This aspartyl protease (the sequence may be a single domain of it) presents a binder with a surface of mixed character. Leucine, isoleucine and proline side chains form greasy patches that want to be covered, but acidic side chains sit among them, and exposed backbone asks for hydrogen bonds. A good binder has to bury the first, live with the second and satisfy the third, all with one small set of helices. Every structure and every binding outcome below was computed; nothing was measured.

Target sequence: MGTFSLPFSISNADGTGSLTLEGMVDTGSLYSVVPGSILDELGIARDEEETFSLADGSLVEMDIGLALMTLEGRSRTVHVAFGTDDEIILIGAMTLERFGAAADPVNQRLVPARITL
Starting 92-residue minibinder: SMEELVYLSAALRNSVPDRDEAFKLAKEIVKKARKMPKPGKLKAAFKNLFMQASEAFQEVIDYAEEEGDYKLAKKTEKLKKEMEEAMEEKLQ

Computed backbone of the complex, before any changes:
């Protein structure tokens, strides 16, 4: 999928501690990824741990937390991965699915996802 | 405010290949960055904004060089340095 940036708001799952951040839409990432120090500033707990296999066979562990995310005026609780502090913020495929959205890289916007039954 | 810079940074990154819009946004980002307060308790979010804005400027520079518009590339590189200096000062 192509990439483009979106402003979004993120807060603790109970709605406290809101920030506006810039995320890059990246459907190659399953989870949205936010620097762990930012999630710590929001008070988001590290609820789970996921192990990912990299292309070279090595393993990486990332903590997962629950955040309230607002995209284009709509709010949904989503799982976010605690990233390193030197990475950009990613808006991942699970987050887009949670919002019922697909990426339109040509027009640099989110569009409703088509549901095929 | 930090929120304003987030919106401008995202717009700048998305502005390529519109050269006039990219340059206009780059100038506005520098102006807003100079007026930013120190981040206080939001240092991590501020550093992330700093990094993302720097990358947005670099994408414009790279595009301008790729298209042979070296005047735009040079002007944008100067603005990038001004933005970076302004934001680094706030992290002191």

The starting design met the target with two helices and a loop. On its first helix, V6 covered the target's P7, T20, L21 and E22; Y7 lay on P7; A10 touched S5, P7 and E22; and R13 formed a salt bridge with E22. N14 hydrogen-bonded through its side chain to the backbone of the target's S5. The loop residue L42 met the target's L19. On the third helix, A44 nestled against the target's S37, I38 and E41, N48 and M51 reached the loop around D86 to I89, and Q52 bonded to the backbone of E22. Substitutions were then tried in rounds, each on the working design of the moment.

Round 1 combined A10->G, R13->I and A44->G. Against the target, the triple form was predicted to perform far worse than the working design, which stayed unchanged. A10 and A44 had both been in close contact with the target, A44 also bonding to the target's E41 through its backbone. The variant had no reliably modelled placement, so its new contacts can't be read. Glycine has no side chain and loosens helices, which may have contributed, though the three changes can't be separated.

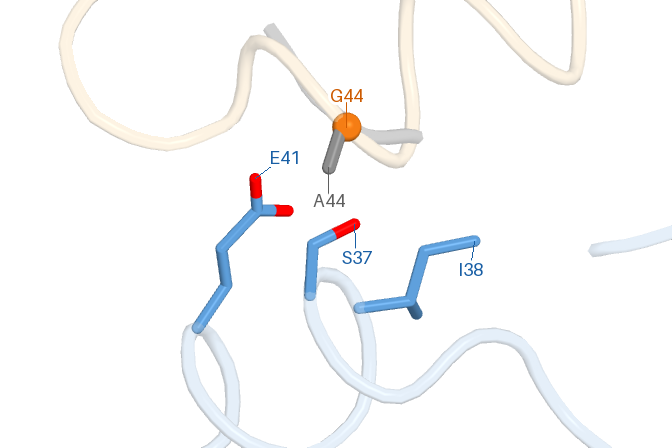
Close-up of A44->G beside the target's S37, I38 and E41, with the old side chain in gray, the new one in orange and the target in blue. Here and below, any dashes link polar atoms that lie close in one sampled model; the description keeps to bonds found in a majority of the models.

Round 2 tried A10->N alone. Relative to the working design, it was predicted to bind about the same, and it was not carried forward. The binder's N10 kept its contact with the target's P7 and E22 and added hydrogen bonds to E22 and to the backbone of S5. In exchange, S9 lost its bond to E22, and R13 lost its bond to S5 and its contact with M24. The new polar contacts probably just paid for the old ones.

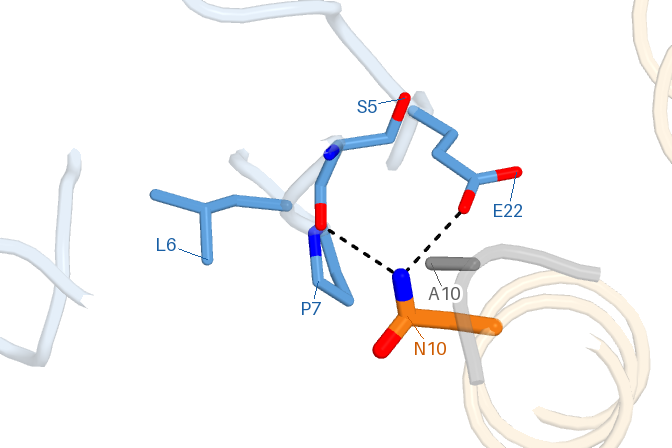
Close-up of A10->N with the target's S5, L6, P7 and E22.

Round 3 paired L42->S with A45->S. Versus the working design, the double variant was the weaker binder by prediction, and it was set aside. L42 had covered the target's L19, whereas S42 only grazed E41. S45 picked up L19 but gave up the backbone bond that A45 had made to E41. Serine is small and polar, so it was probably a poor cover for a leucine, though the pair was never split.

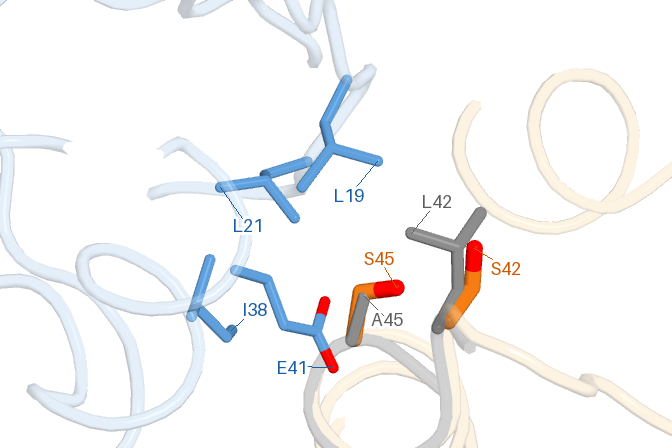
Close-up of L42->S and A45->S with the target's L19, L21, I38 and E41.

Round 4 tested K41->Y. Its predicted effect on binding was to leave it about as it was, and K41 was kept. This loop residue skimmed the target's E41 both before and after the substitution. With so little contact at stake, neither the lost positive charge nor the added ring seems to have mattered much.

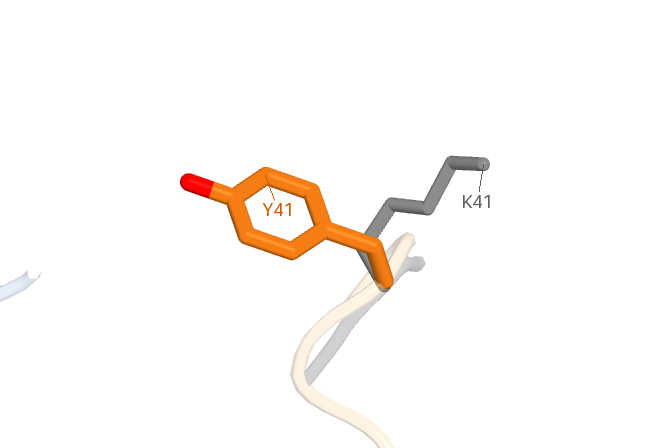
Close-up of K41->Y, where no target residue is close enough to be drawn.

Round 5 tested L42->F. On this substitution, predicted binding improved, and F42 entered the working design. L42 had touched only the target's L19; F42 covered L19 and reached E41 as well. Nearby, the binder's A45 gained contact with L19 and I38. The likely reason is size: a broad aromatic ring covers more greasy surface than leucine does.

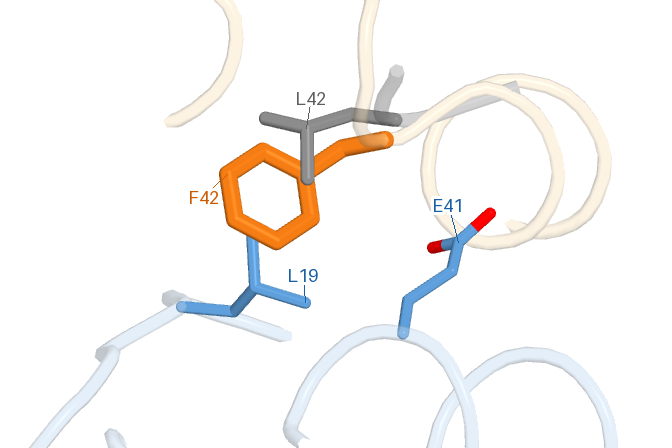
Close-up of L42->F with the target's L19 and E41.

Round 6 brought together M2->N, V6->Y, R13->Q and N48->M. What the set did to predicted binding, relative to the working design, was reduce it greatly, so none was kept. V6 had been covering four target residues, and the side chain of N48 had bonded to the backbone of the target's E87 while touching I38 and I89. No dependable pose emerged for the variant. Methionine can't replace asparagine's hydrogen bond, which may be part of the loss, but four simultaneous changes leave the blame unassigned.

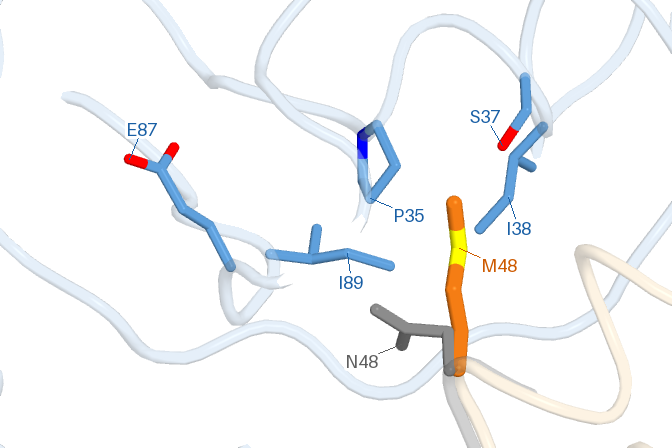
Close-up of N48->M, laid onto the earlier design's pose, with the target's P35, S37, I38, E87 and I89.

Round 7 joined E3->L and K41->E. Against the target, this form was predicted to perform far worse than the working design, and it was dropped. The contacts hardly explain so large a drop: L3 still covered the target's T20, E41 of the binder still only skimmed E41 of the target, and the one listed loss was A45's contact with the target's I38. Placing two negative charges near each other at position 41 may have hurt, but the pair doesn't isolate it.

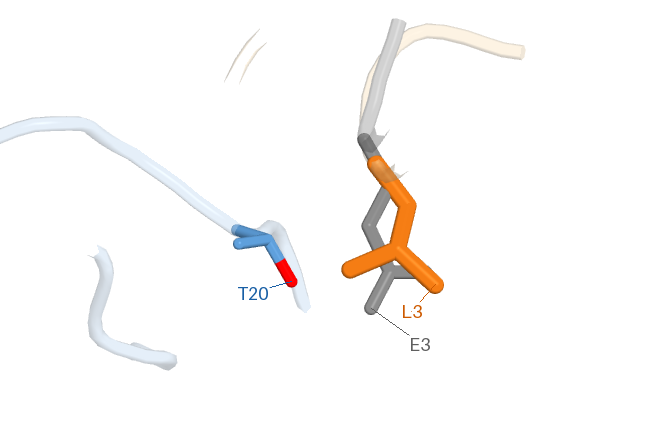
Close-up of E3->L with the target's T20.

Round 8 combined E3->M, V6->F and R13->H. Relative to the working design, the triple variant was predicted to bind far worse, and the design stood as before. All three sites lie on the first helix, where E3 met the target's T20, V6 covered P7, T20, L21 and E22, and R13 held E22 and S5. The model gave no trustworthy arrangement for the replacements. Phenylalanine is much bulkier than valine and may not have fitted at position 6, but the other two changes could equally be responsible.

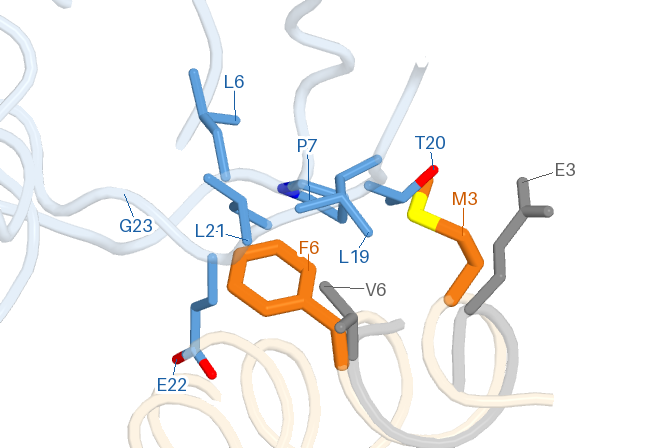
Close-up of E3->M and V6->F, laid onto the earlier design's pose, with target residues L6, P7, L19, T20, L21, E22 and G23.

Round 9 tried F42->H. Versus the working design, the histidine variant was predicted to be about an equally good binder, and F42 was retained. H42 still covered the target's L19 but no longer touched E41, and A45 lost its backbone bond to E41. An aromatic ring over L19 was perhaps enough to hold the prediction level.

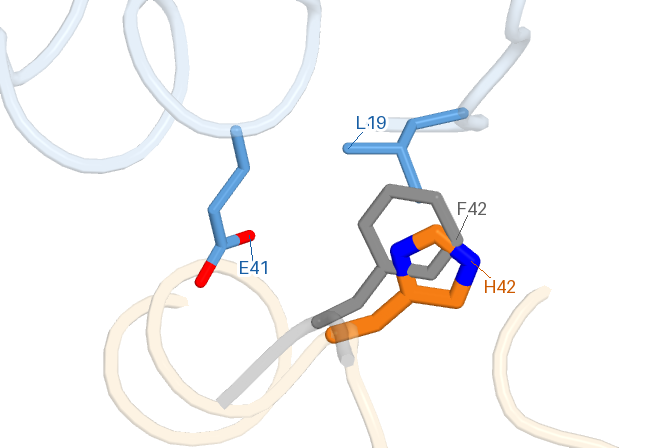
Close-up of F42->H with the target's L19 and E41.

Round 10 paired A10->V with M51->L. Its predicted effect was to strengthen binding, and both substitutions were carried forward. V10 kept A10's contacts with the target's S5, P7 and E22 and added L6, while L51 touched the same D86, E87 and I88 as M51 had. Two smaller contacts elsewhere were lost: N14's backbone bond to Q108 and A45's touch on I38. Valine's extra greasy surface is a plausible source of the gain, but the two changes were not tested apart.

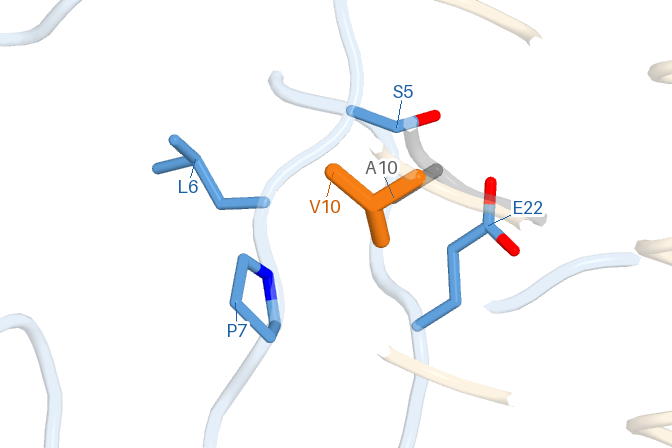
Close-up of A10->V with the target's S5, L6, P7 and E22.

Round 11 joined Y7->F and S9->Y. On this pair, predicted binding suffered badly, and neither was adopted. F7 still lay against the target's P7, and Y9 kept the hydrogen bond to E22 while adding contact with it. The losses came next door: V10 let go of the target's S5 and L6, and R13 lost its bond to S5. The much larger side chain at position 9 may have pushed its neighbors out of place.

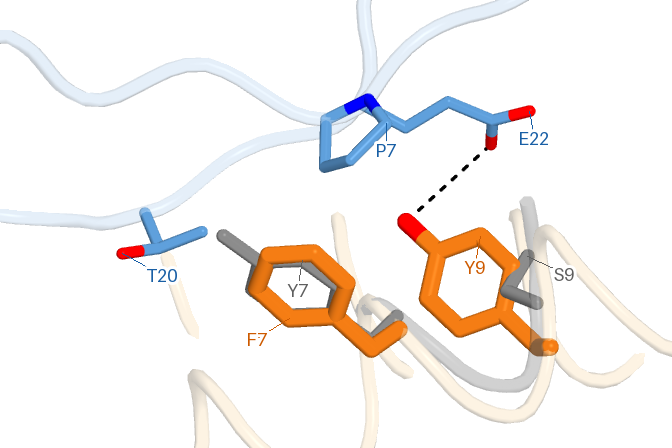
Close-up of Y7->F and S9->Y with the target's P7, T20 and E22.

Round 12 combined Y7->R and A45->N. What the double variant did to predicted binding, relative to the working design, was reduce it by a wide margin, and it was rejected. Y7 had lain on the target's P7, and A45 had touched L19 while bonding to E41 through its backbone. The replacements had no settled position in the model. Both put more polar groups against greasy target residues, which may have counted against them, singly or together.

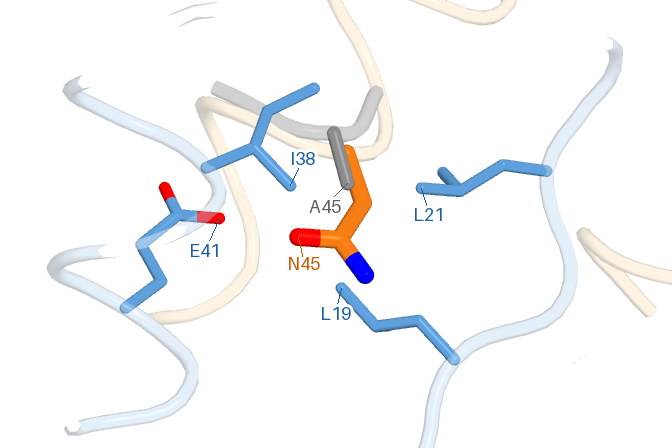
Close-up of A45->N, laid onto the earlier design's pose, with the target's L19, L21, I38 and E41.

Round 13 paired K41->Q with Q52->R. Against the target, this form was predicted to perform far worse than the working design, which was left alone. Position 41 had only grazed the target's E41. Q52 had done more, its side chain bonding to the backbone of E22 and covering E22 and I88. The modelled pose was too uncertain to show what R52 did. A charge beside the greasy I88 is one possible problem, despite the nearby acid.

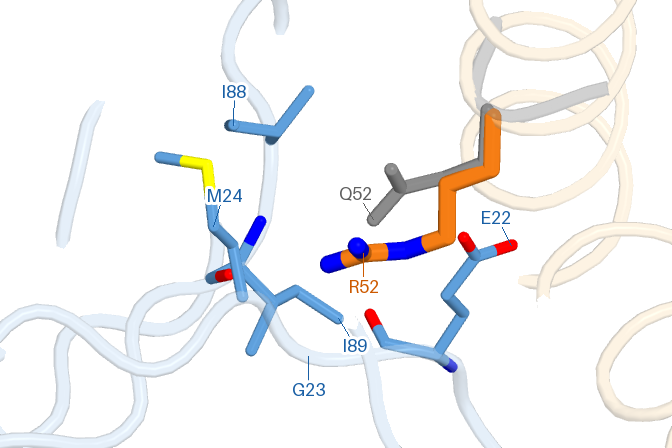
Close-up of Q52->R, laid onto the earlier design's pose, with the target's E22, G23, M24, I88 and I89.

Round 14 brought in R13->F, E21->K and E55->N. Relative to the working design, the triple variant was predicted to bind better, and all three substitutions were kept. R13 had bonded to the target's S5 and paired with E22; F13 gave up both and covered F4, S5 and M24 instead. N14 regained its backbone bond to Q108. Position 21 had no lasting contact with the target, and position 55 barely brushed I88. Greasy cover from F13 is therefore the likeliest source of the gain, though it was never tested alone.

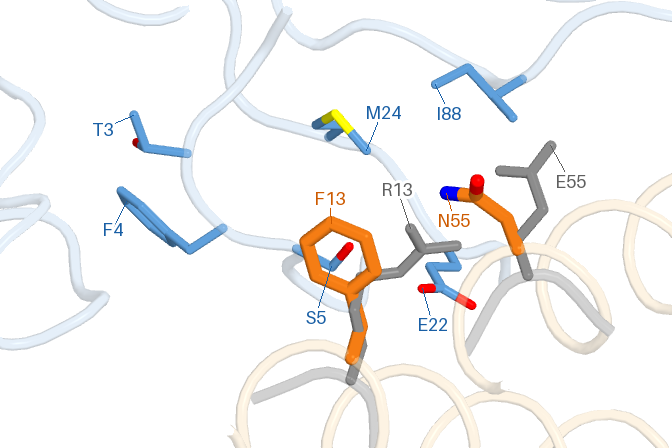
Close-up of R13->F and E55->N with the target's T3, F4, S5, E22, M24 and I88.

Round 15 tested L51->R alone. Versus the working design, the arginine variant was predicted to be by far the weaker binder, and L51 stayed. R51 formed a salt bridge with the target's D86 and bonded to the backbone of D85, but it gave up E87 and I88. Also lost were N48's bond to the backbone of E87, Q52's contact with I88 and N14's backbone bond to Q108. The new charge pairing evidently did not make up, in the prediction, for the greasy contact it replaced.

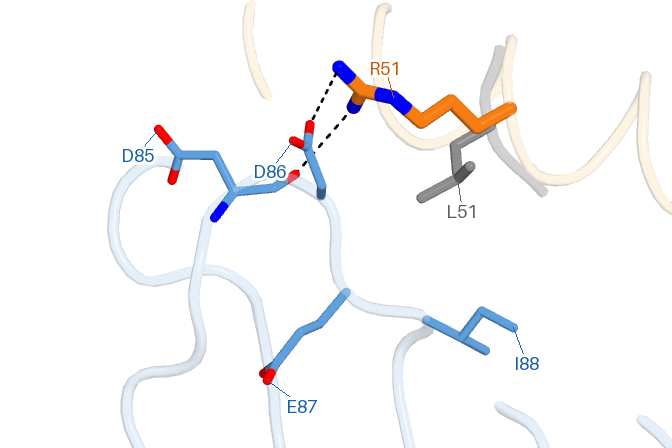
Close-up of L51->R with the target's D85, D86, E87 and I88.

Round 16 tried R34->K. Its predicted effect was to leave binding about where it was, and R34 remained. This residue sits on the second helix, with no lasting target contact in either form. The substitution also preserves the positive charge, so little change is unsurprising.

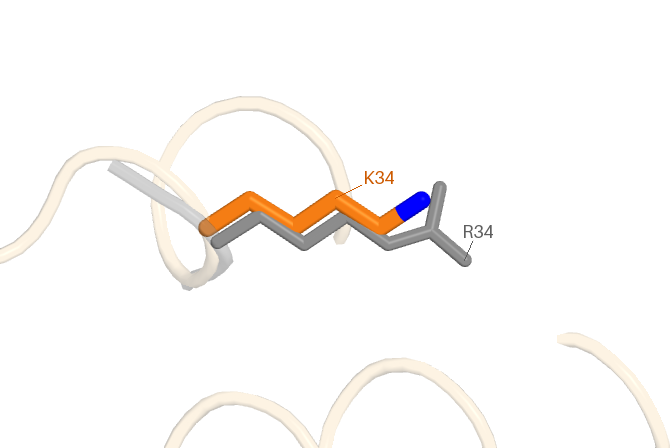
Close-up of R34->K, where no target residue is close enough to be drawn.

Round 17 combined Y7->F with L51->M. On this pair, predicted binding suffered, and the working design did not change. F7 still met the target's P7, while M51 held D86 and I88 but lost E87. That smaller contact may account for part of the decline. So may the missing tyrosine hydroxyl, and the pair can't tell them apart.

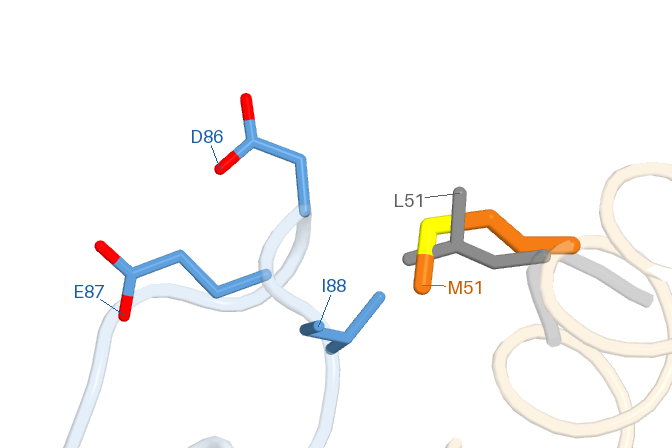
Close-up of L51->M with the target's D86, E87 and I88.

Round 18 joined K41->T, K43->N and N55->S. What the set did to predicted binding, relative to the working design, was essentially nothing, and it was not carried forward. T41 no longer skimmed the target, S55 brushed I88 much as N55 had, and the backbone bonds from positions 43 and 45 to the target's E41 disappeared. A44's backbone bond to E41 was not among the losses, so the other two may have been partly redundant.

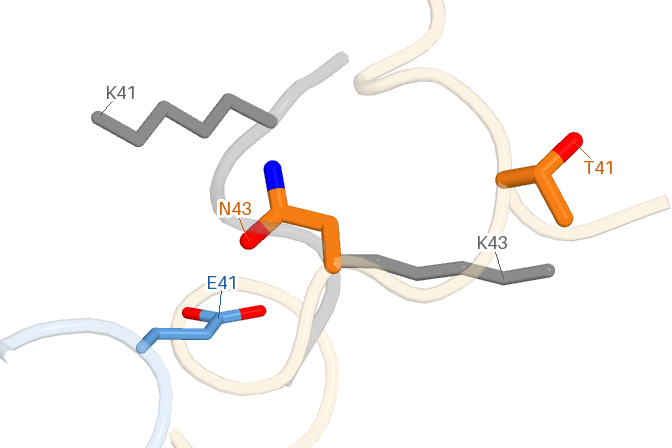
Close-up of K41->T and K43->N with the target's E41.

Round 19 combined V16->I, R34->K, F50->I and A64->L. Against the target, this form was predicted to perform better than the working design, and all four substitutions were adopted. The contacts do not explain why: V16 had barely brushed the target's Q108, I16 did not touch it steadily, and the other three positions had no lasting contact before or after. R34->K had made little difference alone in round 16, so the gain more likely involved the others. They may act through the binder's own packing, but that is untested.

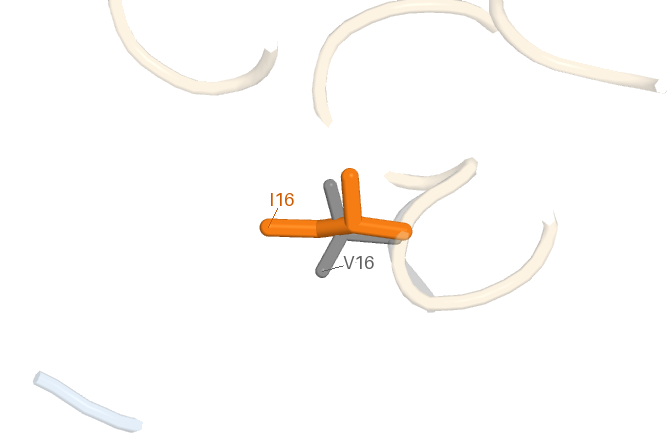
Close-up of V16->I, where no target residue is close enough to be drawn.

The design from round 19 was the best overall, and was predicted to bind far better than the starting one. It carries the substitutions adopted in rounds 5, 10, 14 and 19.

Final design: SMEELVYLSVALFNSIPDRDKAFKLAKEIVKKAKKMPKPGKFKAAFKNLILQASNAFQEVIDYLEEEGDYKLAKKTEKLKKEMEEAMEEKLQ

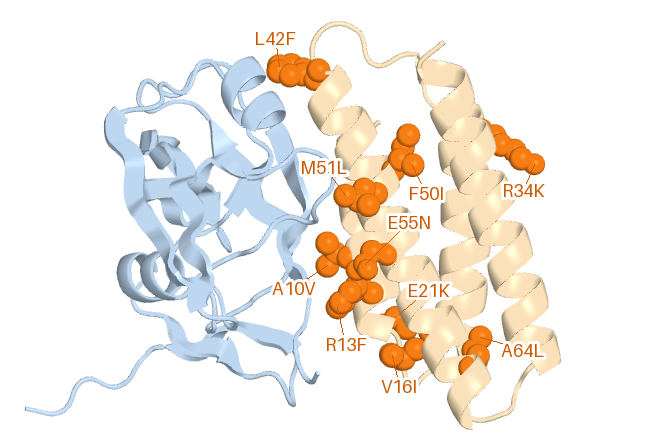
The whole final complex, with the target in pale blue, the binder in pale orange and the side chains that differ from the start as orange spheres.

Taken together, the predictions favor a binder that covers this target's greasy patches and places its polar groups sparingly. The clearest position is 42, where phenylalanine beat leucine on its own and histidine matched it, so an aromatic ring over the target's L19 looks right; serine appeared only in a losing pair. Position 51 wants an uncharged, greasy side chain against I88. Leucine served well there, and arginine, tested alone, was costly even with a salt bridge to D86.

On the first helix, valine at 10 and phenylalanine at 13 each arrived in a winning combination and widened the greasy contact, so both are favored but not proven individually. Position 10 also tolerated asparagine. V6, Y7 and S9 are best left alone: every set that altered them lost, although always in company. The same caution covers A44, N48 and Q52, whose contacts with the target's helix, acidic loop and E22 backbone persisted into the final design. A45 should probably stay small and apolar.

Position 41 is more forgiving, since tyrosine alone changed little, but glutamate and glutamine there appeared only in sets that fell far behind. The main things to avoid are trading greasy cover for charge, and judging a substitution by its new hydrogen bonds without counting what its neighbors lose. Positions away from the interface deserve attention too, because one predicted gain came from changes with no steady contact with the target.